Q: The target is human cytochrome b-c1 complex subunit 7: AGKQAVSASGKWLDGIRKWYYNAAGFNKLGLMRDDTIYEDEDVKEAIRRLPENLYNDRMFRIKRALDLNLKHQILPKEQWTKYEEENFYLEPYLKEVIRERKEREEWAKK

The starting antibody Fv is: VH: EVQLVQSGAEVKKPGASVKVSCKASGYTSTFQILHWVRQAPGQGLEWIGGIVMINETTKYRQKFQGRVTMTADTSTSTVYMELSSLRSEDTAVYYCARDDFRFIGSVIKVDLSVWGQGTLVTVSS VL: DVQVTQSPSSLSASVGDRVTITCRSSQSLSSENGVNYLSWYLHKPGKAPQLLIYETSNRFSGVPDRFSGSGSGTDFTLTISSLQPEDFATYYCMQGPKGQRTFGQGTKVEIK

A: Every structure and every effect on binding here is a computed prediction, not a measurement.

Q: Take each chain as numbered sequentially, with H: and L: marking the antibody's heavy and light chains and target residues left unprefixed. What does L:R101Q do?

A: It greatly reduces predicted binding. This CDR-L3 arginine lies against H72 and hydrogen-bonds to both H72 and the backbone of L70. With glutamine, the antibody cannot be placed reliably, perhaps because the shorter, neutral side chain cannot span those partners. The starting design remains the current lead.

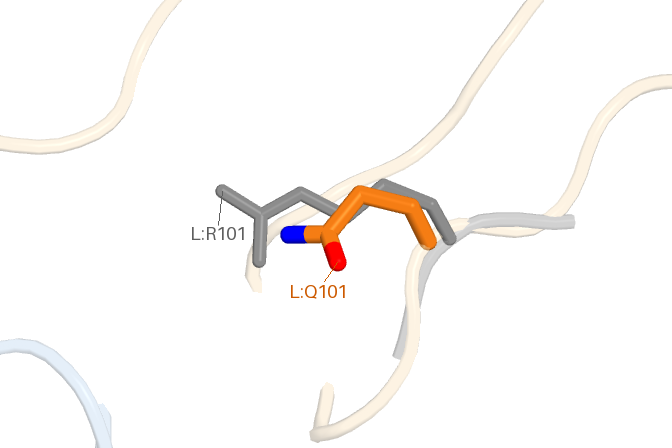
L:R101Q with the old binder overlaid on the new pose, the old side chain gray and the new orange; target residues, blue in close-ups, are too distant to appear. These views use one predicted model apiece and draw its polar contacts as dashes; the discussion ignores those that don't recur across predictions.

Q: What about H:T30Y, in CDR-H1?

A: It scores below the current lead and is dropped. Threonine hydrogen-bonds to E39, and the tyrosine variant has no dependable pose. Both carry a hydroxyl, but tyrosine probably holds it too far out to serve the same purpose.

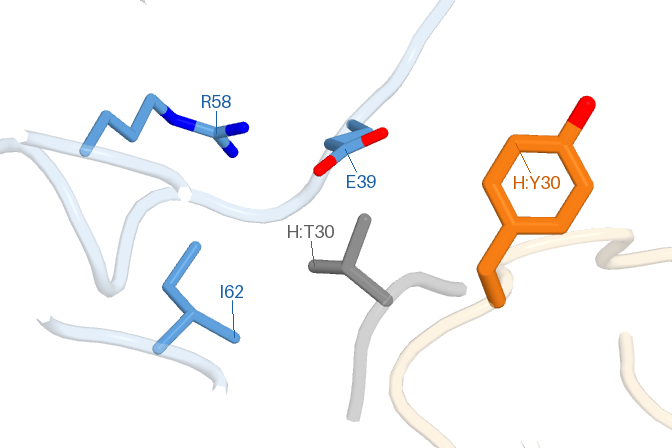
H:T30Y with target residues E39, R58 and I62.

Q: How does H:V52I fare in CDR-H2?

A: It is probably disfavored, so valine stays. Valine rests against L66 and L70; isoleucine keeps both and also reaches D67. However, H:T57 loses its hydrogen bond and packing with D67, and H:F103 leaves L31. The extra carbon may crowd a spot that is already filled.

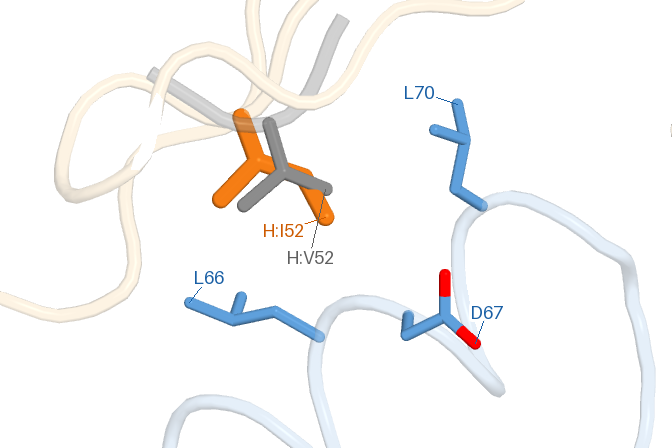
H:V52I beside target residues L66, D67 and L70.

Q: What happens when H:T30Y, H:F103S and L:E32Y come together?

A: Predicted binding is sharply reduced, and none is kept. In the current lead, H:T30 bonds to E39, H:F103 in CDR-H3 sits against L31 and T36, and L:E32 in CDR-L1 grazes I74. The variant has no reliable pose. Losing the phenylalanine ring could be costly, but H:T30Y is already disfavored alone, and the other effects cannot be separated.

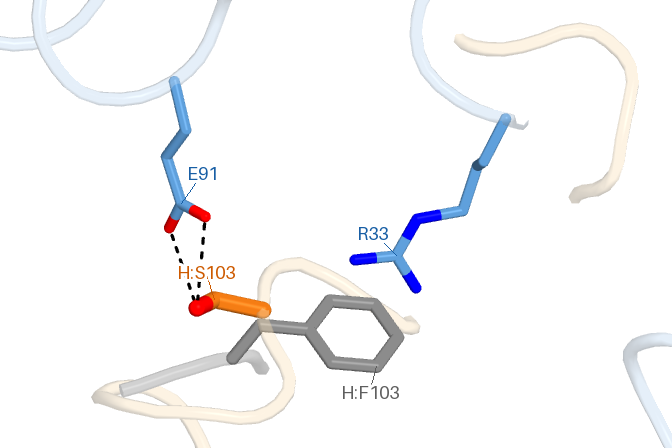
H:F103S with target residues R33 and E91, the old binder overlaid on the new pose.

Q: And L:G99S, in CDR-L3?

A: It probably impairs predicted binding and is set aside. Glycine's backbone hydrogen bond to the K71 backbone gives way to simple packing. CDR-H1 gains contacts with E39 and K44, but H:T57 loses D67 and H:K59 loses L70. Glycine may allow a backbone shape that serine adopts less easily.

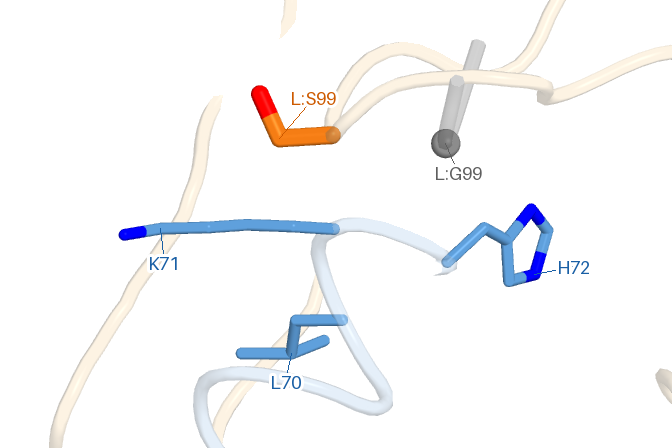
L:G99S near target residues L70, K71 and H72.

Q: What does H:V107F do in CDR-H3?

A: Predicted binding is slightly improved, making this the current lead. Valine touches G25, F26 and L29 and shares a backbone hydrogen bond with A24. Phenylalanine instead lies against A24, F26 and T36, while H:S106 loses A24. The ring may cover this largely nonpolar patch well enough to offset the missing bond.

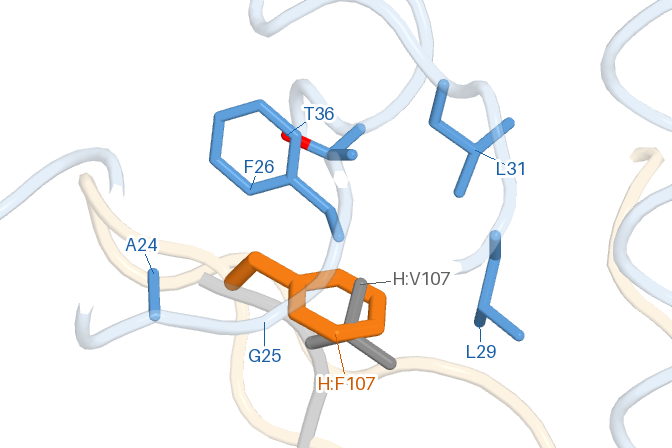
H:V107F among target residues A24, G25, F26, L29, L31 and T36.

Q: And H:F107Y at the same position?

A: The calculation disfavors it, so phenylalanine stays. The contacts with A24, F26 and T36 disappear, and tyrosine finds no stable replacement. Neighboring CDR-H3 residues pick up Y20, L29 and Y38, but H:T30 loses E39 and I62. A hydroxyl is costly to bury without a partner, which may explain why the ring disengages.

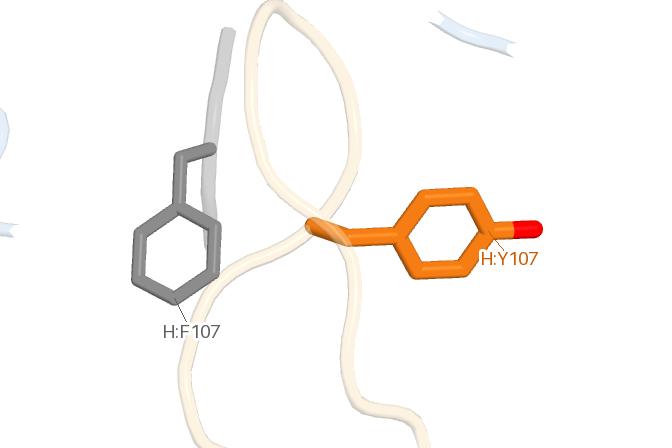
H:F107Y with the old binder overlaid on the new pose and no target residue near enough to draw.

Q: What about combining H:T57I, L:G96L and L:G99L?

A: That scores far below the current lead and is discarded. H:T57 in CDR-H2 hydrogen-bonds to D67, while the CDR-L3 glycines L:G96 and L:G99 use their backbones to bond with H72 and K71, respectively. No trustworthy pose emerges for the variant. Leucines may obstruct that close approach, though this trial isolates no single mutation.

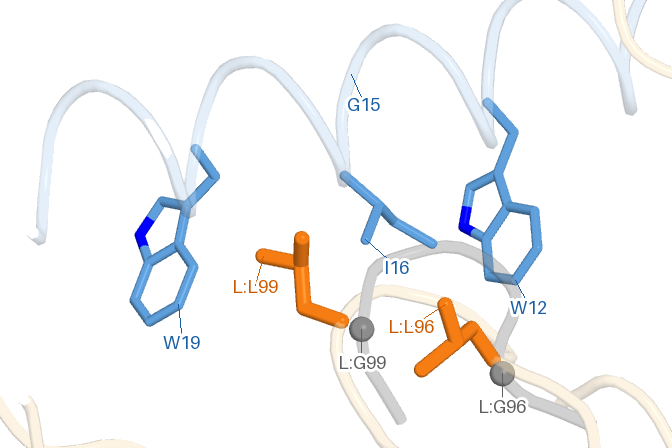
L:G96L and L:G99L with target residues W12, G15, I16 and W19, the old binder overlaid on the new pose.

Q: How does L:G34S, in CDR-L1, compare?

A: It is slightly favored and joins the current lead. Neither glycine nor serine makes lasting contact with the target. Elsewhere, H:F107 gains L29 and L:N33 loses I74, an exchange that does not clearly explain the result.

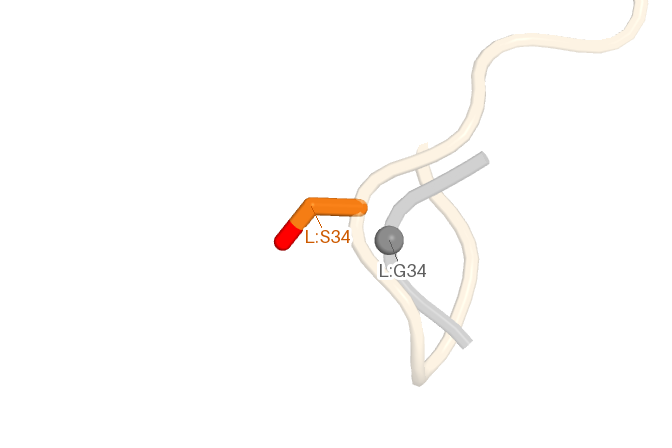
L:G34S, with no target residue close enough to show.

Q: And L:E32F in the same loop?

A: It is predicted to impair binding, so glutamate stays. Where glutamate only brushes I74, phenylalanine settles against H72. CDR-H1 also changes partners: H:F31 trades D35 and T36 for E39 and M59, and H:T30 loses its E39 bond. The new contact may come at the expense of the fit elsewhere.

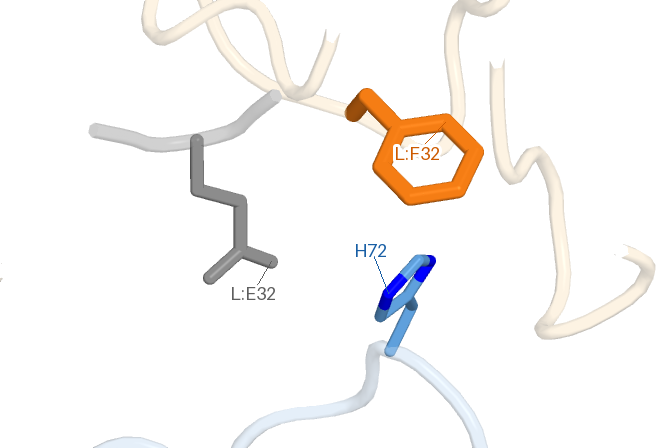
L:E32F beside target residue H72, the old binder overlaid on the new pose.

Q: What comes of H:N55D, H:S106P and L:K98N together?

A: Predicted binding is improved, and all three enter the current lead. In CDR-H2, H:N55D exchanges a hydrogen bond to D67 for a light touch on the oppositely charged K63. In CDR-H3, serine only skims Y20, whereas proline rests against Y20 and A24 and may stiffen the loop. In CDR-L3, L:K98N leaves a marginal K71 contact as it was.

Elsewhere, H:F103 gains L31, H:F107 forms a backbone bond with A24 and H:K109 bonds to N69, although H:T30 loses its E39 bond. The credit belongs to the combination.

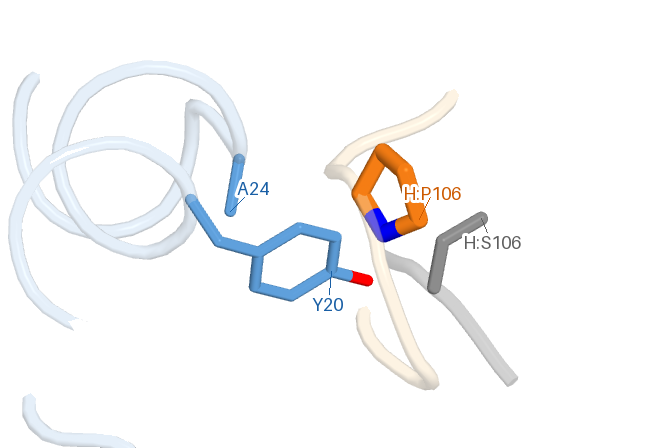
H:S106P with target residues Y20 and A24.

Q: What about H:T57I with L:V35I and L:R101Y?

A: This set scores below the current lead and is not kept. H:T57I still only grazes D67 and L70, and L:V35I in CDR-L1 preserves a backbone bond with H72. L:R101Y keeps the bonding and packing with H72 but loses the bond to the L70 backbone. H:I33 and H:V52 also lose L70, despite gains around E39 and K44. A looser hold on L70 is a plausible cause, but no mutation can be blamed individually.

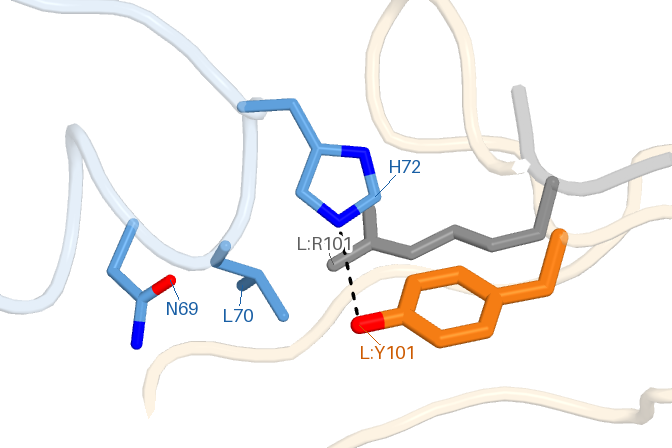
L:R101Y with target residues N69, L70 and H72.

Q: What does H:F101Y do in CDR-H3?

A: Predicted binding is essentially unchanged, and the current lead stands. Tyrosine keeps phenylalanine's contacts with L66 and N69, reaches L29, and hydrogen-bonds to N69 and the A65 backbone. Meanwhile, H:F31 loses L66, H:I33 loses L70 and H:F103 loses L31. The polar gains and nonpolar losses may cancel.

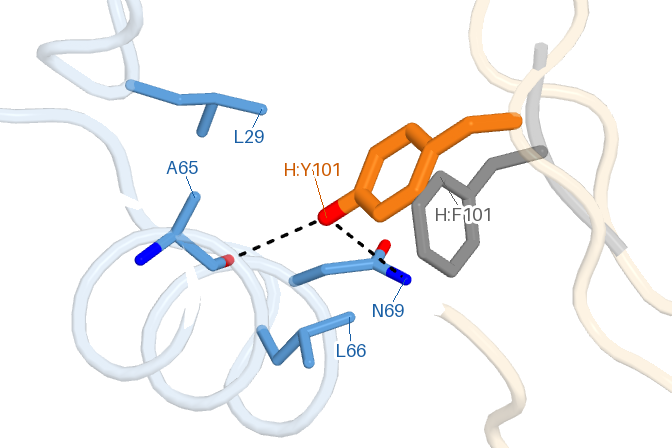
H:F101Y among target residues L29, A65, L66 and N69.

Q: How does L:R101Q behave in the current lead?

A: It is strongly disfavored, as in the starting design, and arginine stays. Arginine still bridges H72 and the L70 backbone, and glutamine again leaves no credible pose. The mutations adopted since then apparently cannot make up for that bridge.

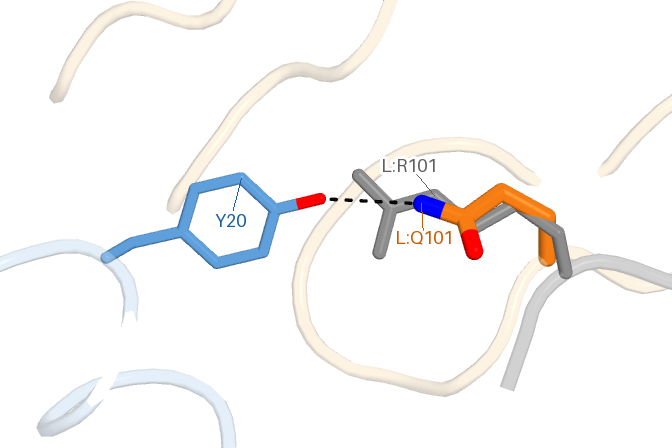
L:R101Q with target residue Y20, the old binder overlaid on the new pose.

Q: And H:F101M, back in CDR-H3?

A: It scores slightly above the current lead and is adopted. Methionine keeps N69 but gives up L66. H:T30 regains its E39 bond and touches I62, and H:F31 meets L31. A flexible side chain may let CDR-H1 settle better than either aromatic ring does.

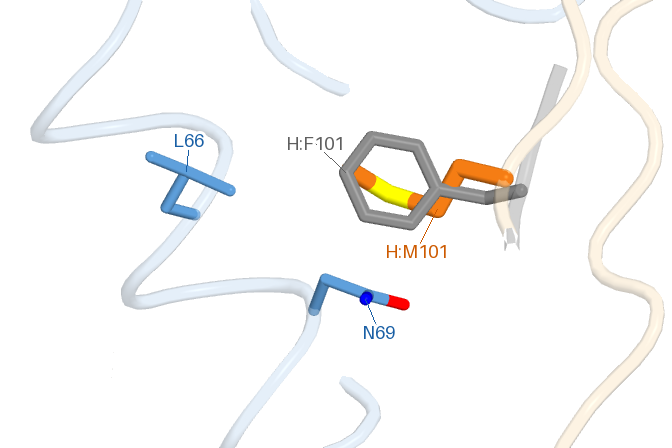
H:F101M beside target residues L66 and N69.

Q: What is the effect of H:S29G, in CDR-H1?

A: It is predicted to improve binding and is carried forward. Serine has no consistent target contact, and glycine only brushes E39. Next door, however, H:T30 adds a backbone hydrogen bond to E39, while farther away H:F107 gains F26 and L:N33 gains I74. Glycine's freedom may help the neighboring backbone turn toward E39.

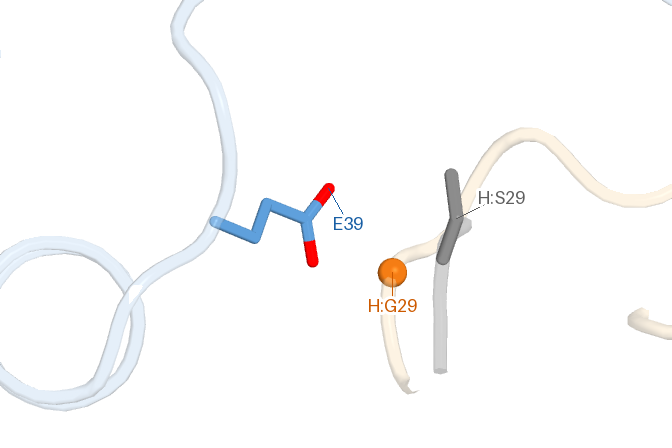
H:S29G near target residue E39.

Q: Which design ranks best overall?

A: The one carrying H:S29G, H:N55D, H:F101M, H:S106P, H:V107F, L:G34S and L:K98N. It scores far above the start, with a confidently predicted interface. Its sequence is: VH: EVQLVQSGAEVKKPGASVKVSCKASGYTGTFQILHWVRQAPGQGLEWIGGIVMIDETTKYRQKFQGRVTMTADTSTSTVYMELSSLRSEDTAVYYCARDDMRFIGPFIKVDLSVWGQGTLVTVSS VL: DVQVTQSPSSLSASVGDRVTITCRSSQSLSSENSVNYLSWYLHKPGKAPQLLIYETSNRFSGVPDRFSGSGSGTDFTLTISSLQPEDFATYYCMQGPNGQRTFGQGTKVEIK

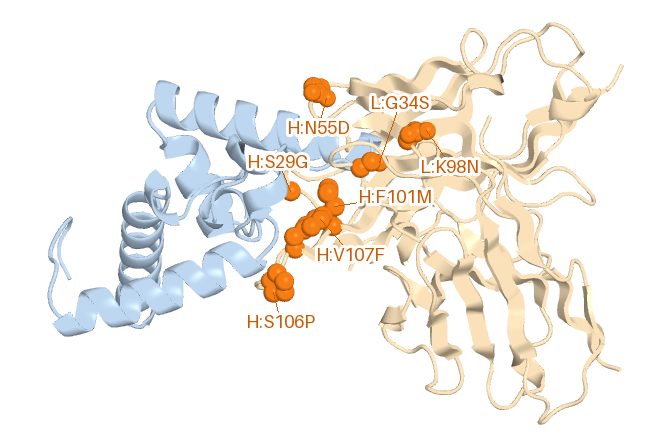
The final complex, with the target pale blue, the binder pale orange and side chains that differ from the start as orange spheres.

Q: What does this target want from a binder?

A: The predictions favor nonpolar cover along the helix bearing I62, L66 and L70, supplied by H:F31, H:I33, H:V52 and H:I54. Beside N69, methionine at H:101 is slightly preferred to phenylalanine, and H:K109 supplies a hydrogen bond. The patch around F26, L29 and L31 suits phenylalanines at H:103 and H:107.

Polar contacts flank this core. On one side, the calculation favors arginine at L:101, bridging H72 and the L70 backbone, alongside backbone bonds from L:N33 to I74 and from L:V35 and L:G96 to H72. On the other, it favors a small hydrogen-bonding threonine at H:30 facing E39, with glycine before it. H:D55, H:P106 and L:N98 are supported only as a group.

The predictions argue most strongly against glutamine at L:101, and also against tyrosine at H:30 or H:107 and phenylalanine at L:32. Extra bulk at H:52 or the CDR-L3 glycines is probably best avoided too. An added contact seems to help only when the rest of the modelled interface can accommodate it.